# Designing a minibinder for a Nocardia YbaB/EbfC protein

The target is a YbaB/EbfC family nucleoid-associated protein from Nocardia.

Target sequence: MDYLDRWNEEQRRVAQDWRCKNHQIQLALAQIAARASSRHGELSATVDAHGKVTDLRITPQALRLGEIQLRKALLEAIQRAQSEAQQQVEAITRPYTEEPATITAMTFIRNILGPST

Starting binder sequence: SKEFSEAARRVTRSAFQPTVEEMSLEQLASILSGGSGKYGYKLQPFEKGLLSIAKSEELSEEEKIEFKKEFAEVLFELFIEAYEKAKAKASQ

Backbone model:
């Protein structure tokens, strides 16, 4: 009984510290606003951590493009911004996804959460 | 003993329920299906909890076996409860 109470207190502390770290990761991801331009700078797009386009900036040069060139510039700006956002996400999360404990922990939980045998 | 088993379940739920309840539907579904390492780092507190039971010098081997059993059962209950709650909320 005394051991179980001490165990509970220690595990609550460890879990709370981990949750604080996880919250910091989520806050950092929420601040991502990756911006990129089309090849010739006619357009720029801003993308969040989820790949959602949150802003487009259009220059007068973009307004003079024909339909085909405007479509190309839009796709290029969006795709470049999405690539930049993905790189920023990977930089923030990489230290935690490459930990040896991550692989071991997944195997452990799968065994617990699967059928008991 | 029954008293020990009930206490082991209580402390396990107390220690980890808040951590499981913070997980999103996507995270819970991925973990329960045995998904990628993308969310595996979220499981570290549970591994550390299990290891602390296994390495105890204060528990008998019988108590370790029983505590590990109760730990696994409660953890499963917590994940299922959180998943069902998150799924119901998403369907509103």
């Amino acid at each position: 009984m005394d051991y179980l109470d001490r165990w509970n207190e220690e595990q609550r502390r460890v879990a709370q510290d981990w949750r604080c770290k996880n919250h910091q990761i989520q806050l950092a991801l929420a601040q991502i606003a990756a911006r990129a331009s089309s090849r010739h700078g006619e357009l720029s797009a801003t993308v969040d951590a989820h790949g959602k386009v949150t802003d487009l900036r259009i220059t007068p040069q973009a307004l003079r493009l024909g339909e085909i060139q405007l479509r190309k510039a839009l796709l290029e700006a969006i795709q470049r911004a999405q690539s930049e956002a993905q790189q920023q996400v990977e930089a923030i999360t990489r230290p935690y996804t490459e930990e040896p404990a991550t692989i071991t922990a997944m195997t452990f939980i799968r065994n617990i959460l699967g059928p008991s045998t | 003993s029954k008293e020990f088993s009930e206490a082991a379940r209580r402390v396990t739920r107390s220690a980890f329920q808040p951590t499981v309840e913070e997980m999103s539907l996507e995270q819970l579904a991925s973990i329960l299906s045995g998904g990628s390492g993308k969310y595996g780092y979220k499981l570290q507190p549970f591994e550390k909890g299990l290891l602390s039971i296994a390495k105890s010098e204060e528990l008998s081997e019988e108590e370790k076996i029983e505590f590990k059993k109760e730990f696994a059962e409660v953890l499963f209950e917590l994940f299922i409860e959180a998943y069902e709650k998150a799924k119901a909320k998403a369907s509103q």

All structures and binding outcomes here are computed predictions; none has been measured.

## Alanine 7 to isoleucine

Ala7, in the binder's first helix, rests against target Met1. Does isoleucine make the association less stable?

Prediction: No, stability is about the same. Ile7 also reaches target Leu4, to no evident benefit. The starting design remains the parent sequence.

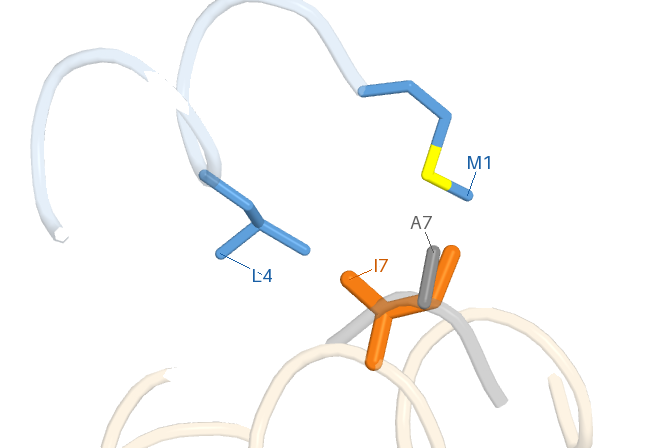
Alanine 7 to isoleucine beside Met1 and Leu4, with the old side chain gray, the new one orange and target residues blue. Throughout, dashed lines are the polar contacts of just the one model drawn; the description keeps to bonds found in a majority of the models.

## Phenylalanine 46 to arginine

Phe46, in the binder's third helix, packs against target Ile109. How would a candidate with arginine fare?

Prediction: Likely far worse than the parent sequence. No reliable bound structure emerges, probably because a charged group suits this hydrophobic contact poorly.

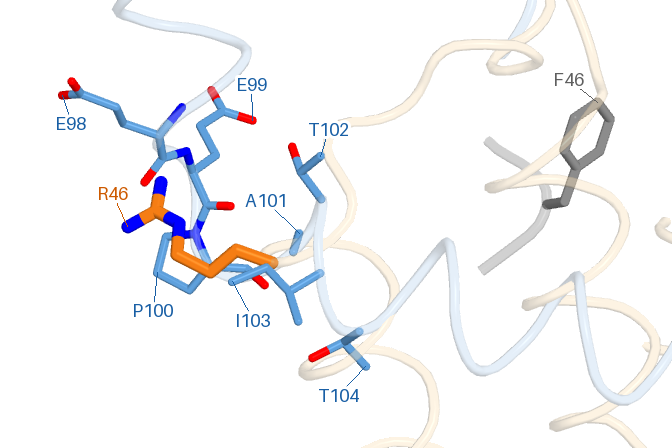
Phenylalanine 46 to arginine, overlaid on the parent's pose near target residues Glu98 through Thr104.

## Glutamate 3 to lysine

The binder's Glu3 only grazes target Met1. Is binding diminished with lysine?

Prediction: No, it is undiminished. Lys3 makes no lasting target contact, so its charge seems unimportant. The change is not kept.

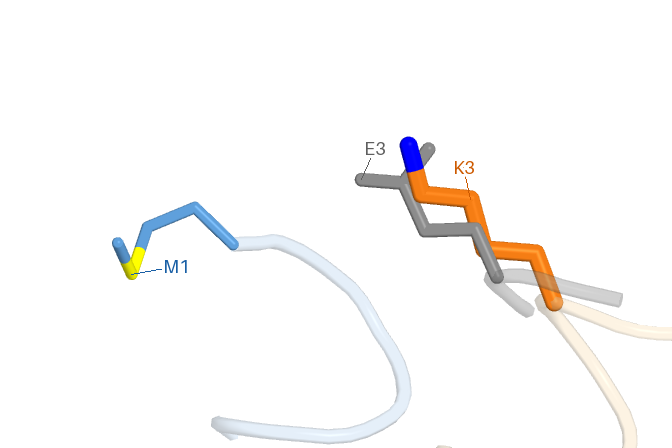
Glutamate 3 to lysine near target Met1.

## Serine 52 to threonine

Ser52, in the binder's third helix, hydrogen-bonds to target Trp7 and Gln11. Does threonine improve complementarity?

Prediction: No, binding is essentially unchanged. Thr52 keeps the bond to Trp7, and losing the Gln11 bond appears to cost little. Serine stays.

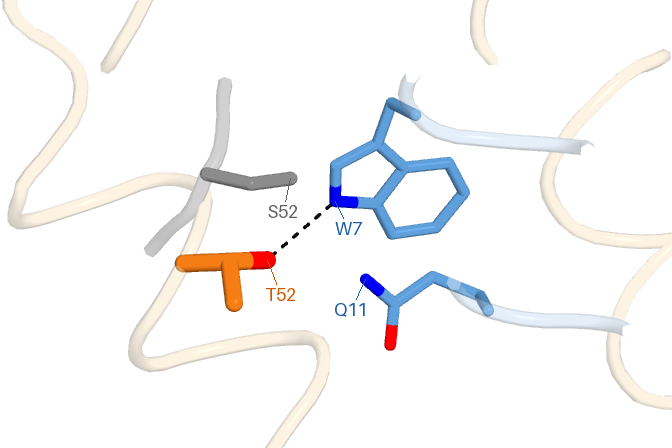
Serine 52 to threonine beside target Trp7 and Gln11.

## Glycine 40 to alanine and phenylalanine 76 to arginine

The binder's Gly40 brushes target Thr102 and Met106, while Phe76, in its fourth helix, lies against target Leu113. Is it true that these changes would impair recognition?

Prediction: Not true; recognition would improve. Ala40 only skims Met106, but Arg76 hydrogen-bonds to the backbone of target Ile112, Leu113 and Gly114. Arginine may cap the exposed carbonyls where that helix ends, though neither change is tested alone. Both enter the parent sequence.

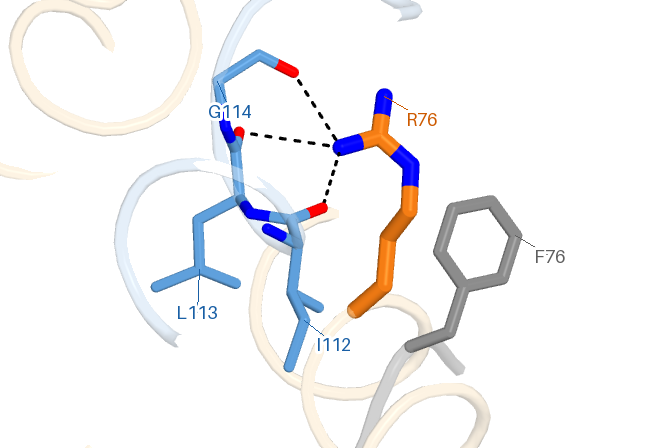
Phenylalanine 76 to arginine beside target Ile112, Leu113 and Gly114.

## Glutamine 44 to tryptophan

Gln44, in the binder's third helix, touches target Trp18 and hydrogen-bonds to the backbone of target Tyr96. Does tryptophan destabilize the association?

Prediction: No, it becomes more stable. Trp44 packs against target Val14, Trp18 and Tyr96 and hydrogen-bonds to Glu99. Its broad ring probably covers this aromatic patch better, and the change is carried forward.

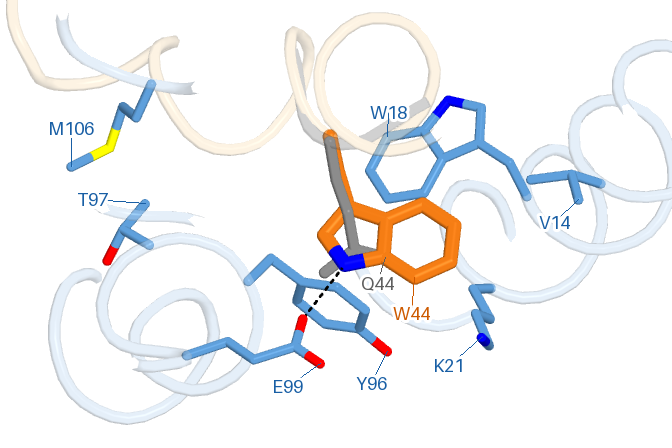
Glutamine 44 to tryptophan among target residues including Val14, Trp18, Tyr96 and Glu99.

## Phenylalanine 4 to glutamate and phenylalanine 67 to alanine

The binder's Phe4 contacts target Leu4, and Phe67, in its fourth helix, sits against target Tyr3, Leu4 and Trp7. How would this candidate fare?

Prediction: Likely far worse than the parent sequence, with no dependable bound structure. Stripping both rings from one hydrophobic patch is the probable cause, but their shares cannot be separated.

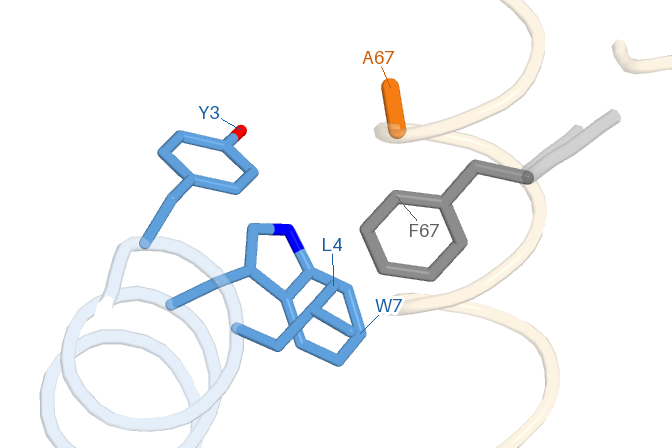
Phenylalanine 67 to alanine, overlaid on the parent's pose beside target Tyr3, Leu4 and Trp7.

## Threonine 19 to aspartate and phenylalanine 46 to tryptophan

The binder's Thr19 lightly touches target Ala15, Trp18 and Arg19, while Phe46 meets target Ile109. Is binding diminished in this candidate?

Prediction: Yes, greatly. Asp19 merely grazes Ala15, and Trp46 holds no consistent target contact. The larger ring may not fit, although aspartate could also be responsible.

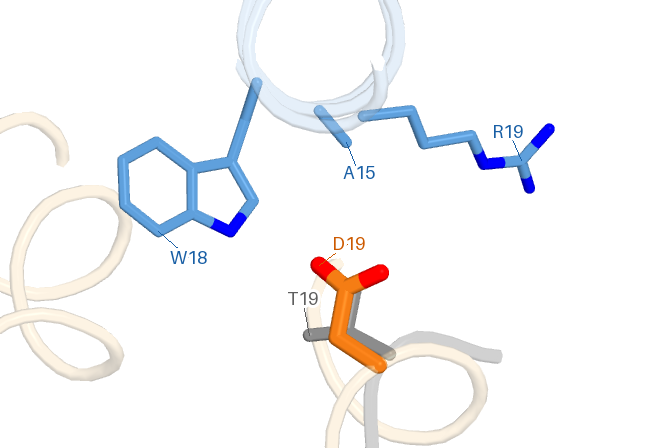
Threonine 19 to aspartate near target Ala15, Trp18 and Arg19.

## Phenylalanine 4 to histidine and alanine 72 to glutamate

The binder's Phe4 rests on target Leu4, and Ala72, in its fourth helix, nestles against target Phe108 and Ile112. Do these changes improve complementarity?

Prediction: No, binding worsens. His4 hardly reaches Leu4, and Glu72 finds no stable partner. Both put polar groups against greasy surfaces, so either could explain the loss.

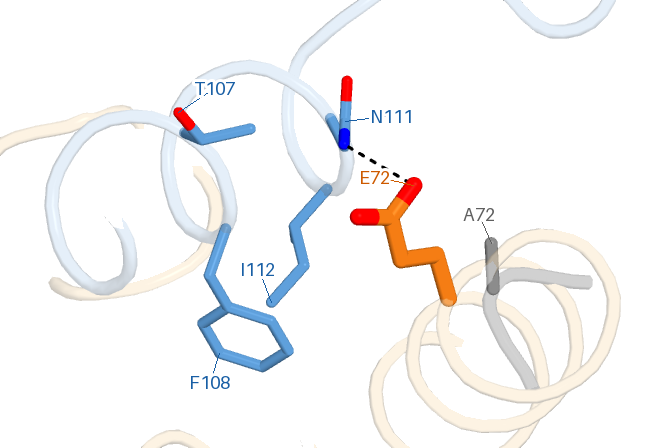
Alanine 72 to glutamate near target Thr107, Phe108, Asn111 and Ile112.

## Leucine 43 to valine

Leu43, in the binder's third helix, leans on target Ile109. Is it true that valine would impair recognition?

Prediction: True, recognition would suffer. Val43 still meets Ile109, so the contacts offer little explanation. Valine's shorter reach or weaker preference for helices may matter.

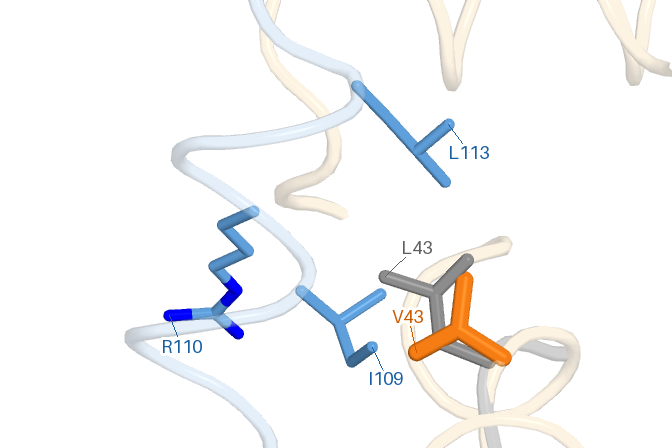
Leucine 43 to valine near target Ile109, Arg110 and Leu113.

## Leucine 32 to alanine and tryptophan 44 to glutamine

Leu32, in the binder's second helix, skims target Leu113, Gly114 and Pro115, while Trp44 covers target Val14, Trp18 and Tyr96. Do these changes make the association less stable?

Prediction: Yes, much less stable. Ala32 remains peripheral, and Gln44 keeps Trp18 and the Glu99 bond but loses Val14 and Tyr96. This fits tryptophan's earlier predicted gain, though alanine may add to the decline.

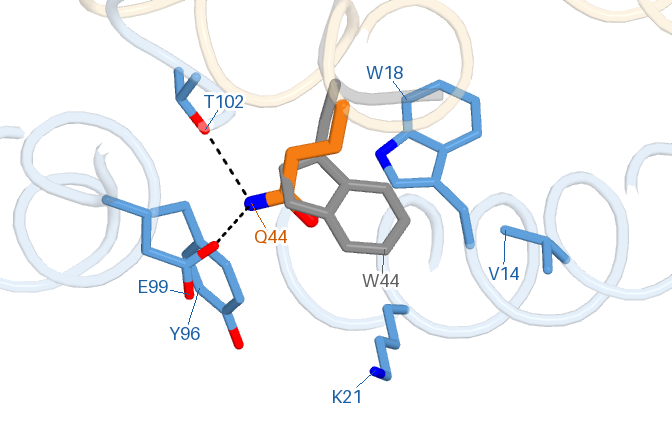
Tryptophan 44 to glutamine among target residues including Val14, Trp18, Tyr96 and Glu99.

## Tyrosine 41 to asparagine

Tyr41, in the binder's third helix, packs against target Trp18, Ile25 and Thr93 and hydrogen-bonds to Gln26. How would asparagine fare?

Prediction: Likely worse than the parent sequence. Asn41 retains only a glancing contact with Trp18 and seems too small and polar to replace the ring.

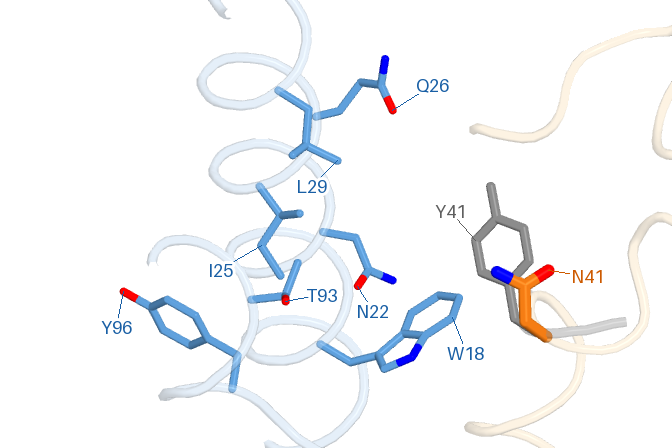
Tyrosine 41 to asparagine among target residues including Trp18, Ile25, Gln26 and Thr93.

## Phenylalanine 4 to leucine

The binder's Phe4 lies against target Leu4. Is binding diminished with leucine?

Prediction: No, it holds steady. The new leucine preserves that contact, suggesting that a nonaromatic hydrophobic side chain suffices. The parent sequence keeps phenylalanine.

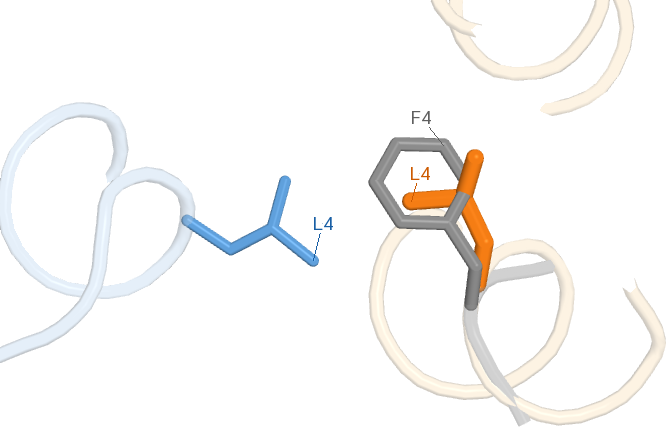
Phenylalanine 4 to leucine beside target Leu4.

## Glycine 49 to lysine

Gly49, in the binder's third helix, hydrogen-bonds through its backbone to target Trp7. Does lysine improve complementarity?

Prediction: No, binding worsens sharply, and no credible bound structure is found. Such a close backbone approach probably leaves no room for a long side chain.

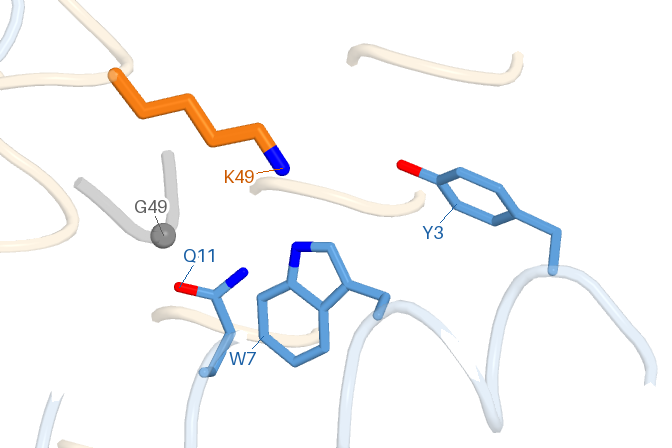
Glycine 49 to lysine, overlaid on the parent's pose near target Tyr3, Trp7 and Gln11.

## Phenylalanine 67 to lysine

The binder's Phe67 packs against target Tyr3, Leu4 and Trp7. Is it true that lysine would impair recognition?

Prediction: True, and severely. The candidate has no trustworthy bound structure. As with the earlier alanine, losing the ring probably disrupts this hydrophobic cluster, and here the change stands alone.

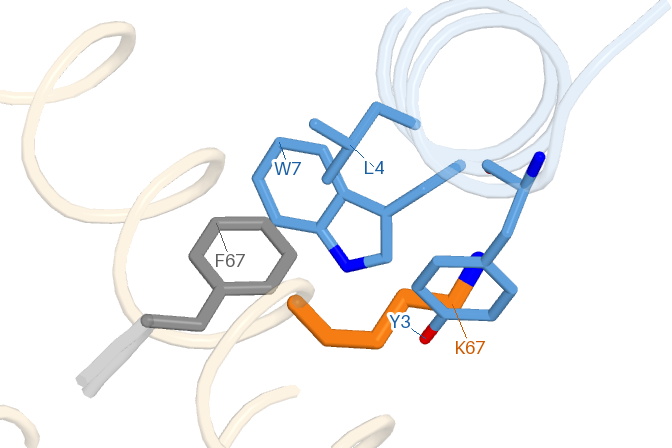
Phenylalanine 67 to lysine, overlaid on the parent's pose beside target Tyr3, Leu4 and Trp7.

## Valine 11 to phenylalanine

Val11, in the binder's first helix, contacts target Leu4, Trp7 and Asn8. Does phenylalanine destabilize the association?

Prediction: No, stability is about the same. Phe11 keeps those partners and adds target Asp5, so extra bulk appears tolerated but unrewarded. Valine stays.

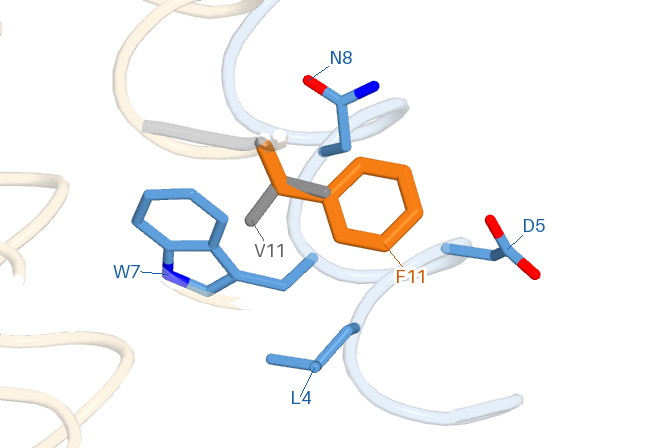
Valine 11 to phenylalanine beside target Leu4, Asp5, Trp7 and Asn8.

## Lysine 38 to leucine

Lys38, in a binder loop, just brushes target His50. How would leucine fare?

Prediction: Likely better than the parent sequence. Leu38 settles against target Leu29, His50 and Val89, and binder Tyr41 now reaches Leu29 too. Leucine probably suits this largely nonpolar patch better than a charged side chain, and it is carried forward.

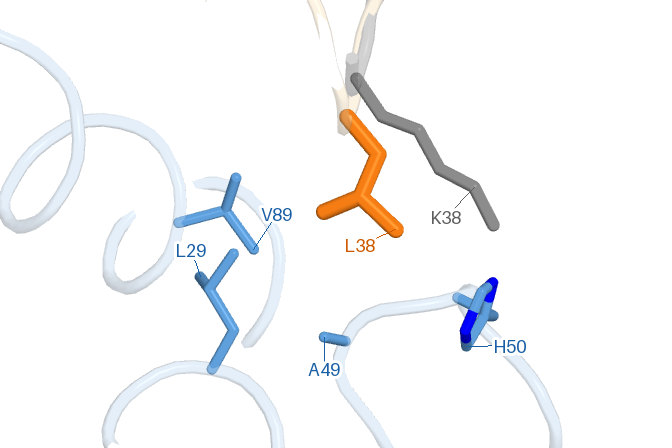
Lysine 38 to leucine among target Leu29, Ala49, His50 and Val89.

## Leucine 59 to valine

Leu59, in another binder loop, rests on target Tyr3. Is binding diminished with valine?

Prediction: No, it is about the same. Val59 maintains the contact, so a smaller hydrophobic side chain seems adequate. The change is not kept.

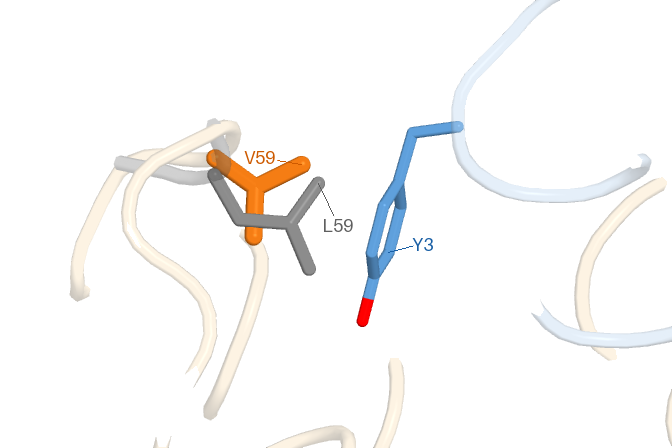
Leucine 59 to valine beside target Tyr3.

## What this target wants from a binder

The best design carries lysine 38 to leucine, glycine 40 to alanine, glutamine 44 to tryptophan and phenylalanine 76 to arginine. It is predicted to bind far better than the starting design, with a confidently modelled interface.

Final binder sequence: SKEFSEAARRVTRSAFQPTVEEMSLEQLASILSGGSGLYAYKLWPFEKGLLSIAKSEELSEEEKIEFKKEFAEVLRELFIEAYEKAKAKASQ

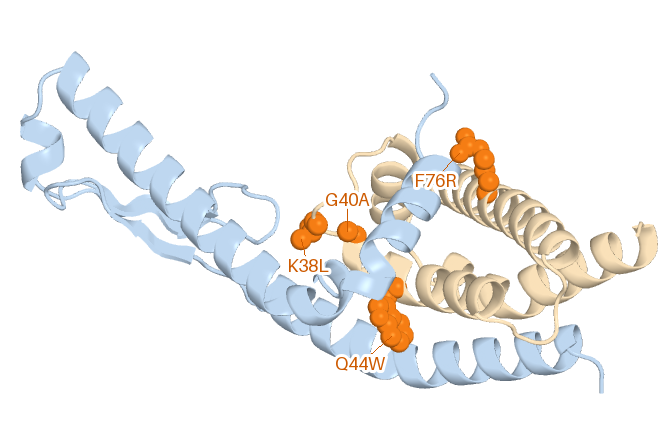
The final complex, with the target pale blue, the binder pale orange and side chains that differ from the start as orange spheres.

The predictions favor hydrophobic cover in three regions. Binder Phe67 anchors the target's Tyr3, Leu4 and Trp7 cluster, where binder Gly49 approaches closely and probably needs to stay tiny. Binder Leu38, Tyr41 and Trp44 spread over the surface around target Trp18, Leu29 and Tyr96, where large rings suit positions 41 and 44. Binder Leu43 and Phe46 meet target Ile109, with Ala72 against nearby Phe108 and Ile112. At that helix's end, the predictions favor binder Arg76, though its benefit is seen only together with Ala40.

Binder positions 3, 4, 7, 11, 52 and 59 each tolerate a substitution without predicted gain. The predictions argue against charge at positions 46, 49 and 67, and against shrinking Tyr41, Leu43 or Trp44. From paired changes alone, they also caution against polar residues at 4 and 72 and tryptophan at 46.